# Nanobody Changes Against a Bacillales Methylated-DNA–Protein-Cysteine Methyltransferase

The target is methylated-DNA–protein-cysteine methyltransferase from Bacillales.

Target sequence: MQPFIFGGPYMTSIHKLDYESPIGVIEIMATNEAILSIFFSEKEKKKNLLQAQTPSVLTECYTQLDEYFKGERQNFSFSYQLKGTDFQQTVWKALIEIPYAETVTYQHIADSIGNEKAIRAVGNANGKNQLSIVFPCHRVIGSNGTLTGYAGGLWRKEWLLQHEKKWCQEREDARG

Starting nanobody, numbered straight along the chain: EVQLVESGGGLVQAGGSLRLSCVASGINSSLKAAAWYRQPPGNERDWVATIHKGSTYYADSVKGRFTVSRDNAKNTLYLQMNSLEPEDTATYYCWDFNNRIWGQGTLVTVSS

Structure prediction before any mutation:
């Protein structure tokens, strides 16, 4: 695998911005054009602050995460760049198809990518999720309903599922 | 089987304080990752606070007024509620993330 290469300011600049969510600090990393990663951080306070040179894609992602946590957004639309293996990227793209406030099994994902025997590998790819929440691996559960793993911890996975269920129900009640 | 029992709810005037308790019992009943939720009358359950590995997290509406804590020896989760407002009126529920169970709830009514 070719290592990620940083050139001078005209080649690639890496920017970070922290978002303080209800369930912890989220670190967002981006180039000038695309989001690279979204991870839950163990920091108690945000440390990567908005700068004059912060690219618009990064502030866009920040705003969309804020809207998500306020229950105002279900889907994300900012540009991102994937850096995983072909298999990992295939899994992550399949995750995006899981509707807001719904869950599927690991078997379902394995089937949807055309590799029905790859359940364990799907679980491993979920654990290496590059873009927390945006690739909704929190919506993938065990066949018996268990929440087998999550990179941000199982309590965050459960919180996200309950968050989406609450806001999905409130939208249904508002329509009638 | 794990059971969660909340207590400490009641009627209190705005500006007052209450302390809620949630006692966990049964095999595998430790509250290592646990939360308080509340259900205002006629509304869905809202997340209030979580404690996990000594870290605490709060909904914006209660930050600075509520404190979640845990007593490992008593296997009890607490919610200290200060500067109560009428909007805090709700049934408060304890949630155990590990066993994915709710308590029965305890009613808090805040009058003006």
């Amino acid at each position: 695998m070719q290592p990620f290469i940083f050139g001078g300011p005209y080649m690639t600049s890496i920017h970070k911005l922290d978002y303080e969510s209800p369930i912890g600090v989220i670190e967002i990393m981006a180039t000038n054009e695309a989001i690279l990663s979204i991870f839950f951080s163990e920091k108690e306070k945000k440390k990567n602050l908005l700068q004059a040179q912060t690219p618009s894609v990064l502030t866009e992602c920040y705003t969309q995460l804020d809207e998500y946590f306020k229950g105002e957004r279900q889907n994300f639309s900012f540009s991102y760049q994937l850096k995983g293996t072909d298999f990992q990227q295939t899994v992550w793209k399949a995750l995006i198809e899981i509707p807001y406030a719904e869950t599927v099994t690991y078997q379902h994902i394995a089937d949807s990518i055309g590799n029905e025997k790859a359940i364990r590998a799907v679980g491993n790819a979920n654990g290496k999720n590059q873009l927390s929440i945006v690739f909704p691996c929190h919506r993938v559960i065990g066949s018996n309903g268990t929440l087998t793993g999550y990179a941000g911890g199982l309590w965050r996975k459960e919180w996200l599922l309950q968050h989406e269920k609450k806001w999905c129900q409130e939208r249904e009640d508002a329509r009638g | 089987e794990v059971q969660l029992v909340e207590s400490g709810g009641g009627l209190v005037q705005a500006g007052g304080s209450l302390r809620l308790s949630c006692v966990a019992s049964g095999i595998n009943s430790s509250l290592k990752a646990a939360a308080w939720y509340r259900q205002p009358p006629g509304n869905e359950r809202d997340w209030v606070a979580t404690i996990h590995k000594g870290s605490t997290y709060y909904a914006d509406s209660v930050k600075g007024r509520f404190t979640v804590s845990r007593d490992n020896a008593k296997n009890t989760l607490y919610l200290q509620m200060n500067s109560l407002e009428p909007e805090d009126t709700a049934t408060y529920y304890c949630w155990d993330f590990n066993n994915r169970i709710w308590g029965q709830g305890t009613l808090v009514t805040v009058s003006s």

Every structure and binding outcome here was estimated by computation, from predicted interfaces, and none has been measured.

## Trial 1: H52I and R100N

We began with two changes to the starting design, our first template. His52, in the binder's CDR2, hydrogen-bonded to the target's helical Trp155 and packed against it. Arg100, in CDR3, formed a salt bridge with the target's Glu158, and its side chain hydrogen-bonded to the backbone of the target's Gly145.

Predicted binding was far weaker, so the template stayed. The model settled on no reliable placement for Ile52 or Asn100. Isoleucine cannot hydrogen-bond through its side chain, which may have hurt at Trp155, but the pair can't be separated.

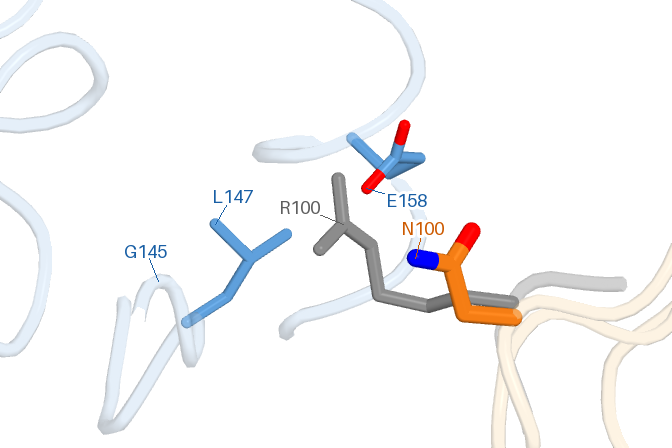
R100N, laid onto the earlier design's pose, with the old side chain gray, the new one orange, and the target's Gly145, Leu147 and Glu158 blue. Only one of the repeated predictions is pictured each time, with dashes for its possible hydrogen bonds; the text goes by what most predictions agree on, which may be fewer bonds.

## Trial 2: R100H

Next, Arg100 was changed alone. In the template it still had its salt bridge to the target's Glu158 and its hydrogen bond to the Gly145 backbone.

With histidine there, predicted binding was again far weaker, and the template was kept. The model offered no dependable contacts for His100, so the cause stayed open.

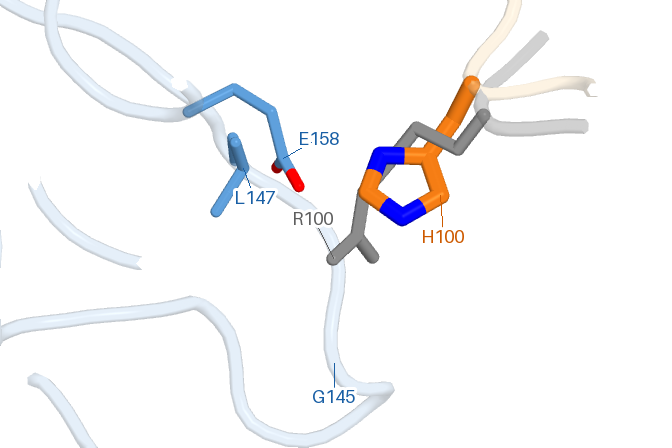
R100H beside the target's Gly145, Leu147 and Glu158.

## Trial 3: S29A

This trial moved to CDR1, where the binder's Ser29 had no lasting contact with the target. The change removed only a small hydroxyl group.

Predicted binding was essentially unchanged, and the template stayed as it was. Ala29 made no lasting contact either, which fits a position that sits away from the target.

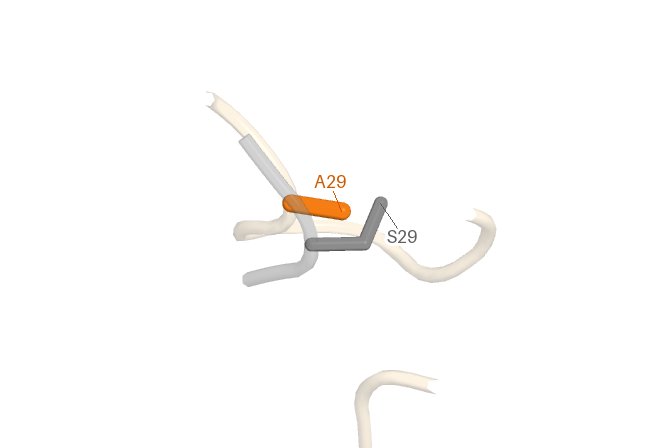
S29A in CDR1, with no target residue close enough to be drawn.

## Trial 4: H52F

Back to CDR2, and His52 by itself. Its partner was the target's Trp155, through both packing and a hydrogen bond. Phenylalanine keeps an aromatic ring but gives up the polar nitrogens.

The result was far weaker predicted binding, and the template held. No trustworthy pose came out for Phe52. A likely reason is that an aromatic ring alone was not enough, because phenylalanine cannot replace the hydrogen bond.

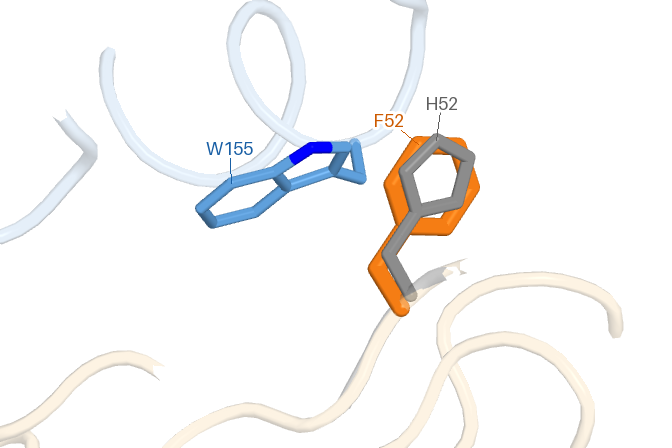
H52F beside the target's Trp155.

## Trial 5: Y57K and F97R

Here two aromatic residues of the binder became positively charged ones. Tyr57, in CDR2, packed on Ile23 and Gly24 in a target loop and on the helical Trp155. Phe97, in CDR3, packed on the target's Trp155 and Glu158.

Predicted binding fell far below the template's, which was retained. Neither new residue was placed with confidence. Swapping two rings for flexible charged chains probably cost packing, though the trial cannot say which swap mattered more.

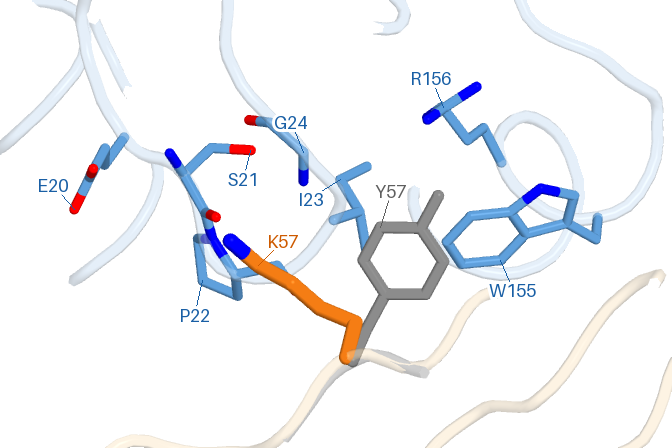
Y57K, laid onto the earlier design's pose, near the target's Ile23, Gly24 and Trp155.

## Trial 6: T50I and Y57G

Both changes were in CDR2. The binder's Thr50 packed on the target's Trp155, while Tyr57 reached Ile23, Gly24 and that same tryptophan.

Predicted binding was weaker, so the template did not move. The model was unsure where Ile50 and Gly57 would lie. Glycine has no side chain to cover the target's loop, a plausible loss, but the isoleucine may have contributed too.

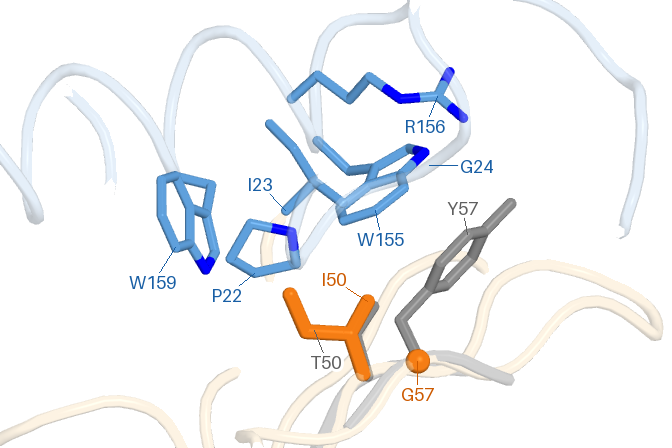
T50I and Y57G, laid onto the earlier design's pose, near the target's Ile23, Gly24 and Trp155.

## Trial 7: S55R and F97S

This pair joined CDR2 and CDR3. The binder's Ser55 had no lasting contact with the target; Phe97 packed on the target's Trp155 and Glu158.

Predicted binding was stronger, and this design became the new template. The binder shifted in its pose. Arg55 packed on the target's Glu44, and its side chain hydrogen-bonded to the backbone of Glu42. Ser97 packed on the target's Leu154, and the binder's Trp102 now met Glu158. Tyr37 lost its hydrogen bond to the target's Gln162, while the binder's Glu44 was no longer crowded by the like-charged Asp173. A positive side chain plausibly suits that acidic loop, but the two changes share the credit.

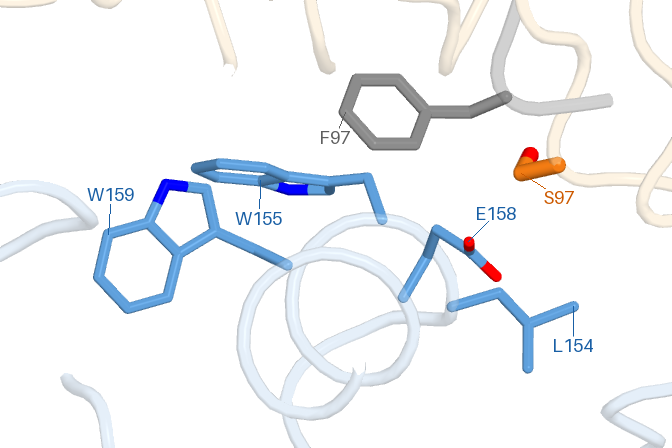
F97S near the target's Leu154, Trp155, Glu158 and Trp159.

## Trial 8: H52Y and R55N

The newly gained Arg55 was now changed, together with His52. Arg55 touched the target's Glu42 and Glu44; His52 packed on and hydrogen-bonded to the target's Trp155.

Predicted binding was far weaker, and the template stayed. Neither Tyr52 nor Asn55 had a reliable pose. Asparagine is shorter than arginine and carries no charge, so it probably served the acidic loop less well, though the tyrosine may also have done harm.

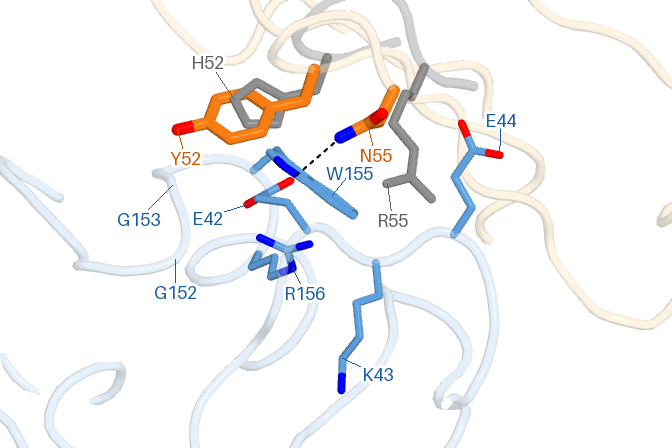
H52Y and R55N near the target's Glu42, Glu44 and Trp155.

## Trial 9: T50D and R100S

Thr50 still packed on the target's Trp155. Arg100 kept its salt bridge to the target's Glu158 and its bond to the Gly145 backbone, and it also packed on Leu147.

The outcome was far weaker predicted binding, with the template unchanged. Asp50 and Ser100 were not confidently placed. Aspartate would put a charge against a largely nonpolar tryptophan, a possible penalty, but this trial did not isolate it.

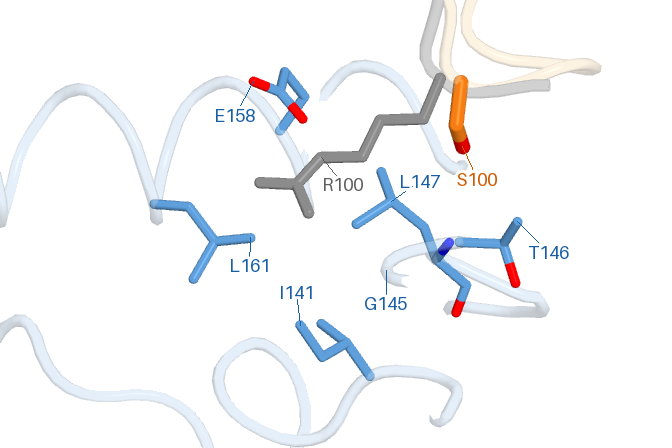
R100S, laid onto the earlier design's pose, near the target's Gly145, Leu147 and Glu158.

## Trial 10: T50N and R100K

The same two binder positions came up again, with the same contacts at stake: Thr50 on the target's Trp155, and Arg100 on Gly145, Leu147 and Glu158. This time the positive charge at position 100 was kept.

Even so, predicted binding was far weaker, and the template survived. No confident placement emerged for Asn50 or Lys100. The contacts don't show which change was to blame, only that retaining a positive charge did not rescue the pair.

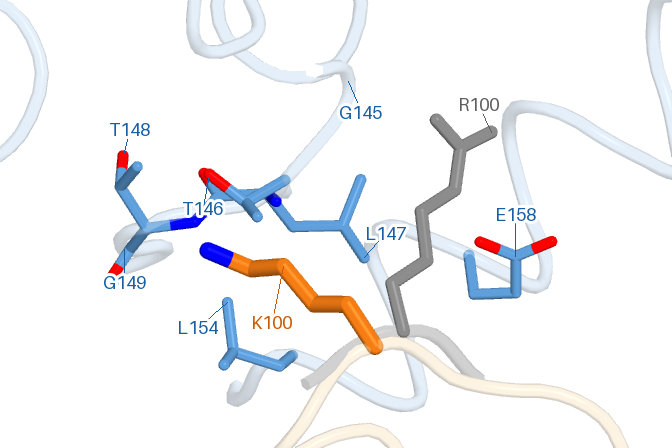
R100K, laid onto the earlier design's pose, near the target's Gly145, Leu147 and Glu158.

## Trial 11: S29A and R100P

S29A returned, now paired with a proline at position 100. Ser29 had no lasting target contact. Arg100 had its salt bridge to the target's Glu158, its bond to the Gly145 backbone and its packing on Leu147.

Predicted binding was stronger, and the pair entered the template. Curiously, neither Ala29 nor Pro100 made a lasting contact. Ser97 let go of the target's Leu154, while the binder's Glu44 gained packing on the target's Lys165 and Lys166. S29A had been neutral alone in the earlier template, which points towards the proline without proving it. Proline is rigid and might have steadied the loop, but the contacts don't establish that.

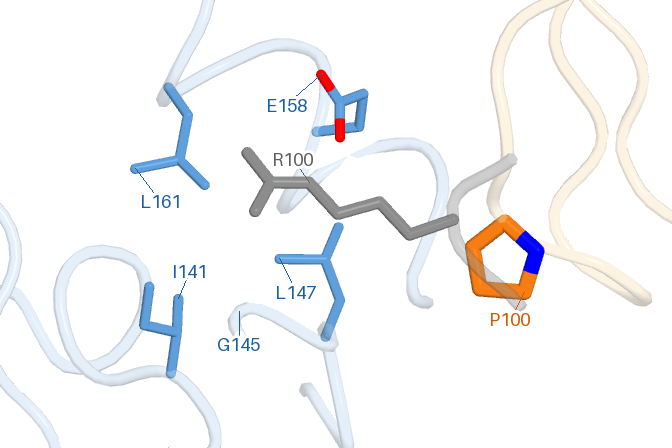
R100P near the target's Gly145, Leu147 and Glu158.

## Trial 12: R55F

Arg55 was tested alone. By now its side chain hydrogen-bonded to the backbone of the target's Glu42, and it both packed on and formed a salt bridge with the target's Glu44.

Predicted binding was far weaker, so Arg55 stayed in the template. Phe55 still packed on Glu42 and Glu44, and the binder's Trp47 and Tyr57 gained contacts with the target's Trp155 and Gly24. However, the binder's Glu44 lost its packing on Lys165, Lys166 and Gln169. Phenylalanine can touch the acidic loop but cannot pair with its charge, which probably explains much of the drop.

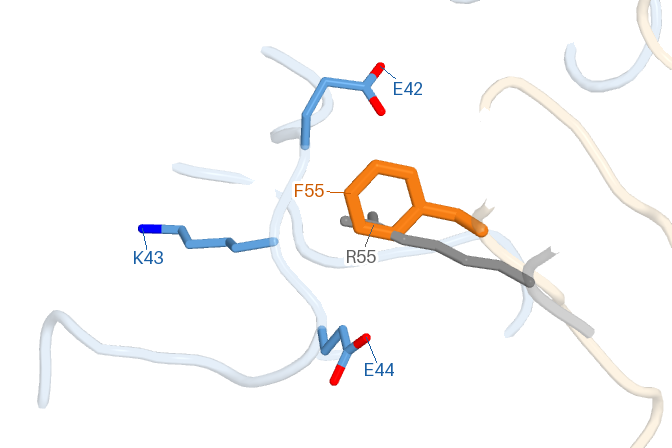
R55F near the target's Glu42, Lys43 and Glu44.

## Trial 13: T50S and Y57R

Two more CDR2 changes followed. The binder's Thr50 packed on the target's Trp155, and Tyr57 packed on Ile23 and Trp155.

Predicted binding was far weaker, and the template carried on. The model had no firm pose for Ser50 or Arg57. Arginine lacks tyrosine's aromatic ring, a likely handicap beside isoleucine and tryptophan, although the smaller serine could also have mattered.

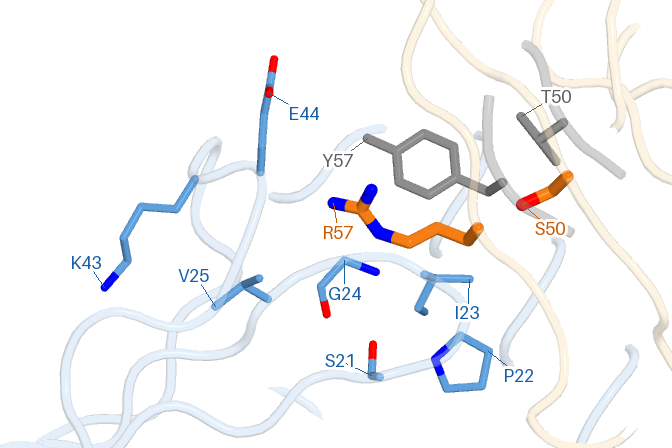
T50S and Y57R near the target's Pro22, Ile23, Gly24 and Glu44.

## Trial 14: S30N

A single CDR1 change came next. The binder's Ser30 had no lasting contact with the target.

Predicted binding was stronger, and Asn30 joined the template. Asn30 itself made no lasting contact. The one recorded gain was remote: the backbone of the binder's Gly42 hydrogen-bonded to the target's Gln169. How a CDR1 change would bring that about is not clear from the contacts.

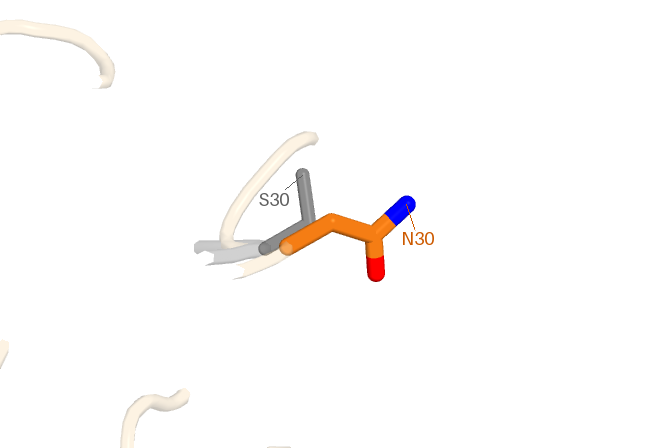
S30N in CDR1, with no target residue close enough to be drawn.

## Trial 15: A33S and Y57L

The binder's Ala33, in CDR1, packed on the target's Trp155. Tyr57 packed on that tryptophan and on Ile23.

Predicted binding was far weaker, and the template remained. Ser33 and Leu57 both still packed on Trp155, but the Ile23 contact was gone. Tyr37 gained packing on the target's Glu158, while Gly42 lost its bond to Gln169 and Arg45 its packing on Gln162. Leucine is greasy but smaller than tyrosine and has no ring, so it may have covered the loop poorly; A33S remains a possible contributor.

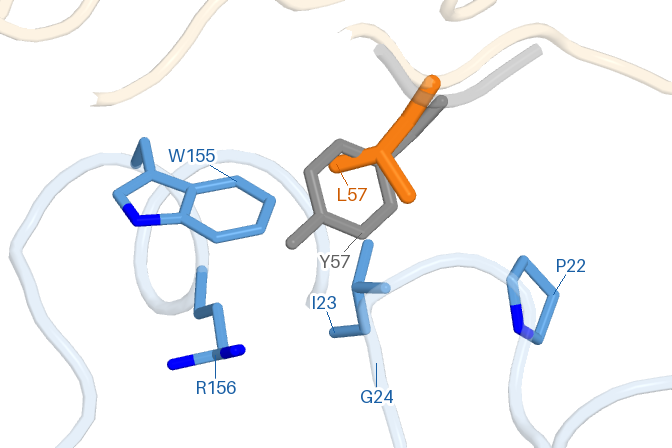
Y57L near the target's Ile23, Gly24 and Trp155.

## Trial 16: K53E and Y57T

The binder's Lys53 had no lasting target contact, whereas Tyr57 packed on the target's Ile23 and Trp155.

Once more predicted binding was far weaker, and the template was untouched. Neither replacement was placed reliably. Threonine is much smaller than tyrosine and probably gave up packing, but the charge reversal at position 53 clouds the verdict.

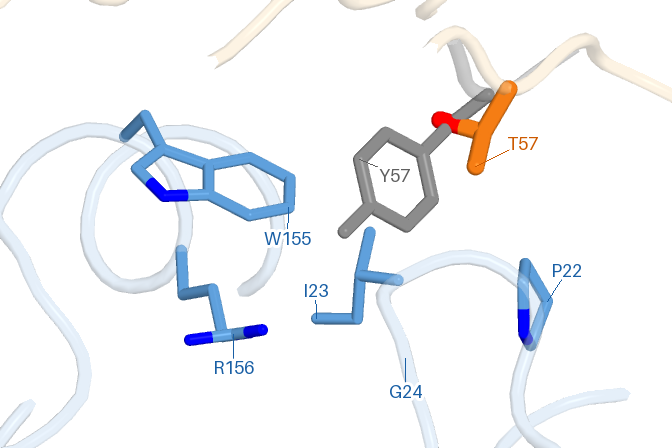
Y57T, laid onto the earlier design's pose, near the target's Ile23, Gly24 and Trp155.

## Trial 17: R55G

Arg55 was changed alone again, this time to glycine. At stake were its salt bridge and packing with the target's Glu44 and its bond to the Glu42 backbone.

Predicted binding was far weaker, and the template kept its arginine. Gly55 had no confident pose. With no side chain, glycine could offer neither charge nor reach to the acidic loop.

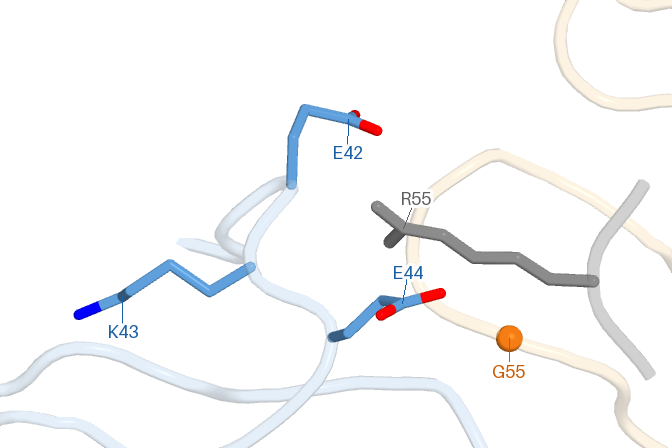
R55G near the target's Glu42, Lys43 and Glu44.

## Trial 18: N98S

The last change was in CDR3, where the binder's Asn98 had no lasting target contact.

Predicted binding was weaker, so the template stood. Ser98 made no lasting contact. Trp95 gained a hydrogen bond to the target's Glu158, and Pro100 packed on Leu147, but the backbone bonds from the binder's Gly42 and Glu44 to the target's Gln169 disappeared, as did Arg45's packing on Gln162. Those losses may outweigh the gains, though why a distant serine would cause them is unclear.

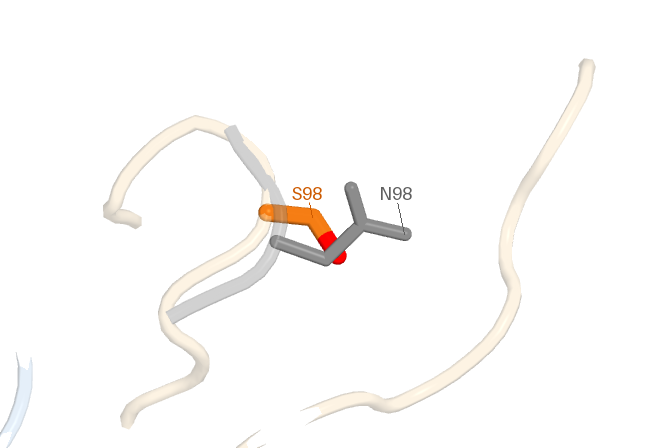
N98S in CDR3, with no target residue close enough to be drawn.

## The final design

The best design was the one reached with S30N. It carries S29A, S30N, S55R, F97S and R100P, and its predicted binding is far stronger than the starting design's.

Final nanobody: EVQLVESGGGLVQAGGSLRLSCVASGINANLKAAAWYRQPPGNERDWVATIHKGRTYYADSVKGRFTVSRDNAKNTLYLQMNSLEPEDTATYYCWDSNNPIWGQGTLVTVSS

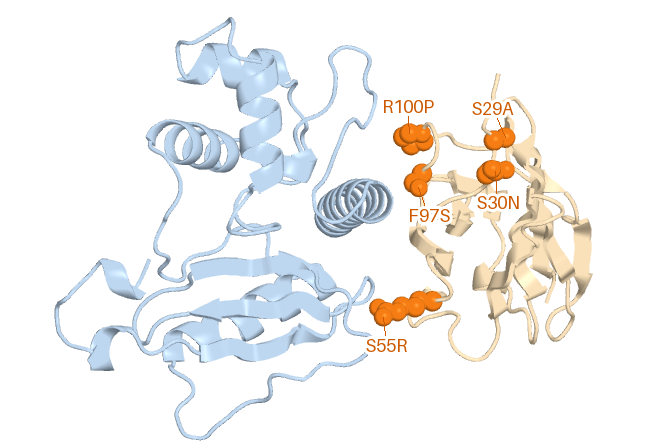
The whole final complex, with the target pale blue, the binder pale orange, and the side chains that differ from the start shown as orange spheres.

## What this target wants from a binder

The clearest lesson is at position 55. The predictions favor arginine, facing the target's acidic loop at Glu42 and Glu44. Phenylalanine and glycine each failed there alone, so avoid giving up the charge and reach.

The target's Trp155 is the center of the CDR2 contact. Histidine is favored at position 52: phenylalanine failed alone, and isoleucine and tyrosine failed in pairs. Tyrosine at 57 and threonine at 50 also look worth keeping, the first for its broad aromatic packing on Ile23 and Trp155. Every replacement at either position lost ground, but always alongside another change, so that advice is less certain.

In CDR3, serine at 97 and proline at 100 belong to the best design, yet each arrived with a partner. Proline's success also warns against assuming that a visible salt bridge is indispensable. Asparagine is favored at both 30 and 98, although neither touches the target, so a lack of contact does not make a position free to change.

The framework carries weight too. The binder's Asp46 pairs with the target's Lys166, its Glu44 packs near Lys165 and Lys166, and its Trp47 covers Pro22 and Trp159. None of these was varied, but acidic side chains facing the lysines and a broad aromatic one over the nonpolar patch make chemical sense, and the model gives no reason to disturb them.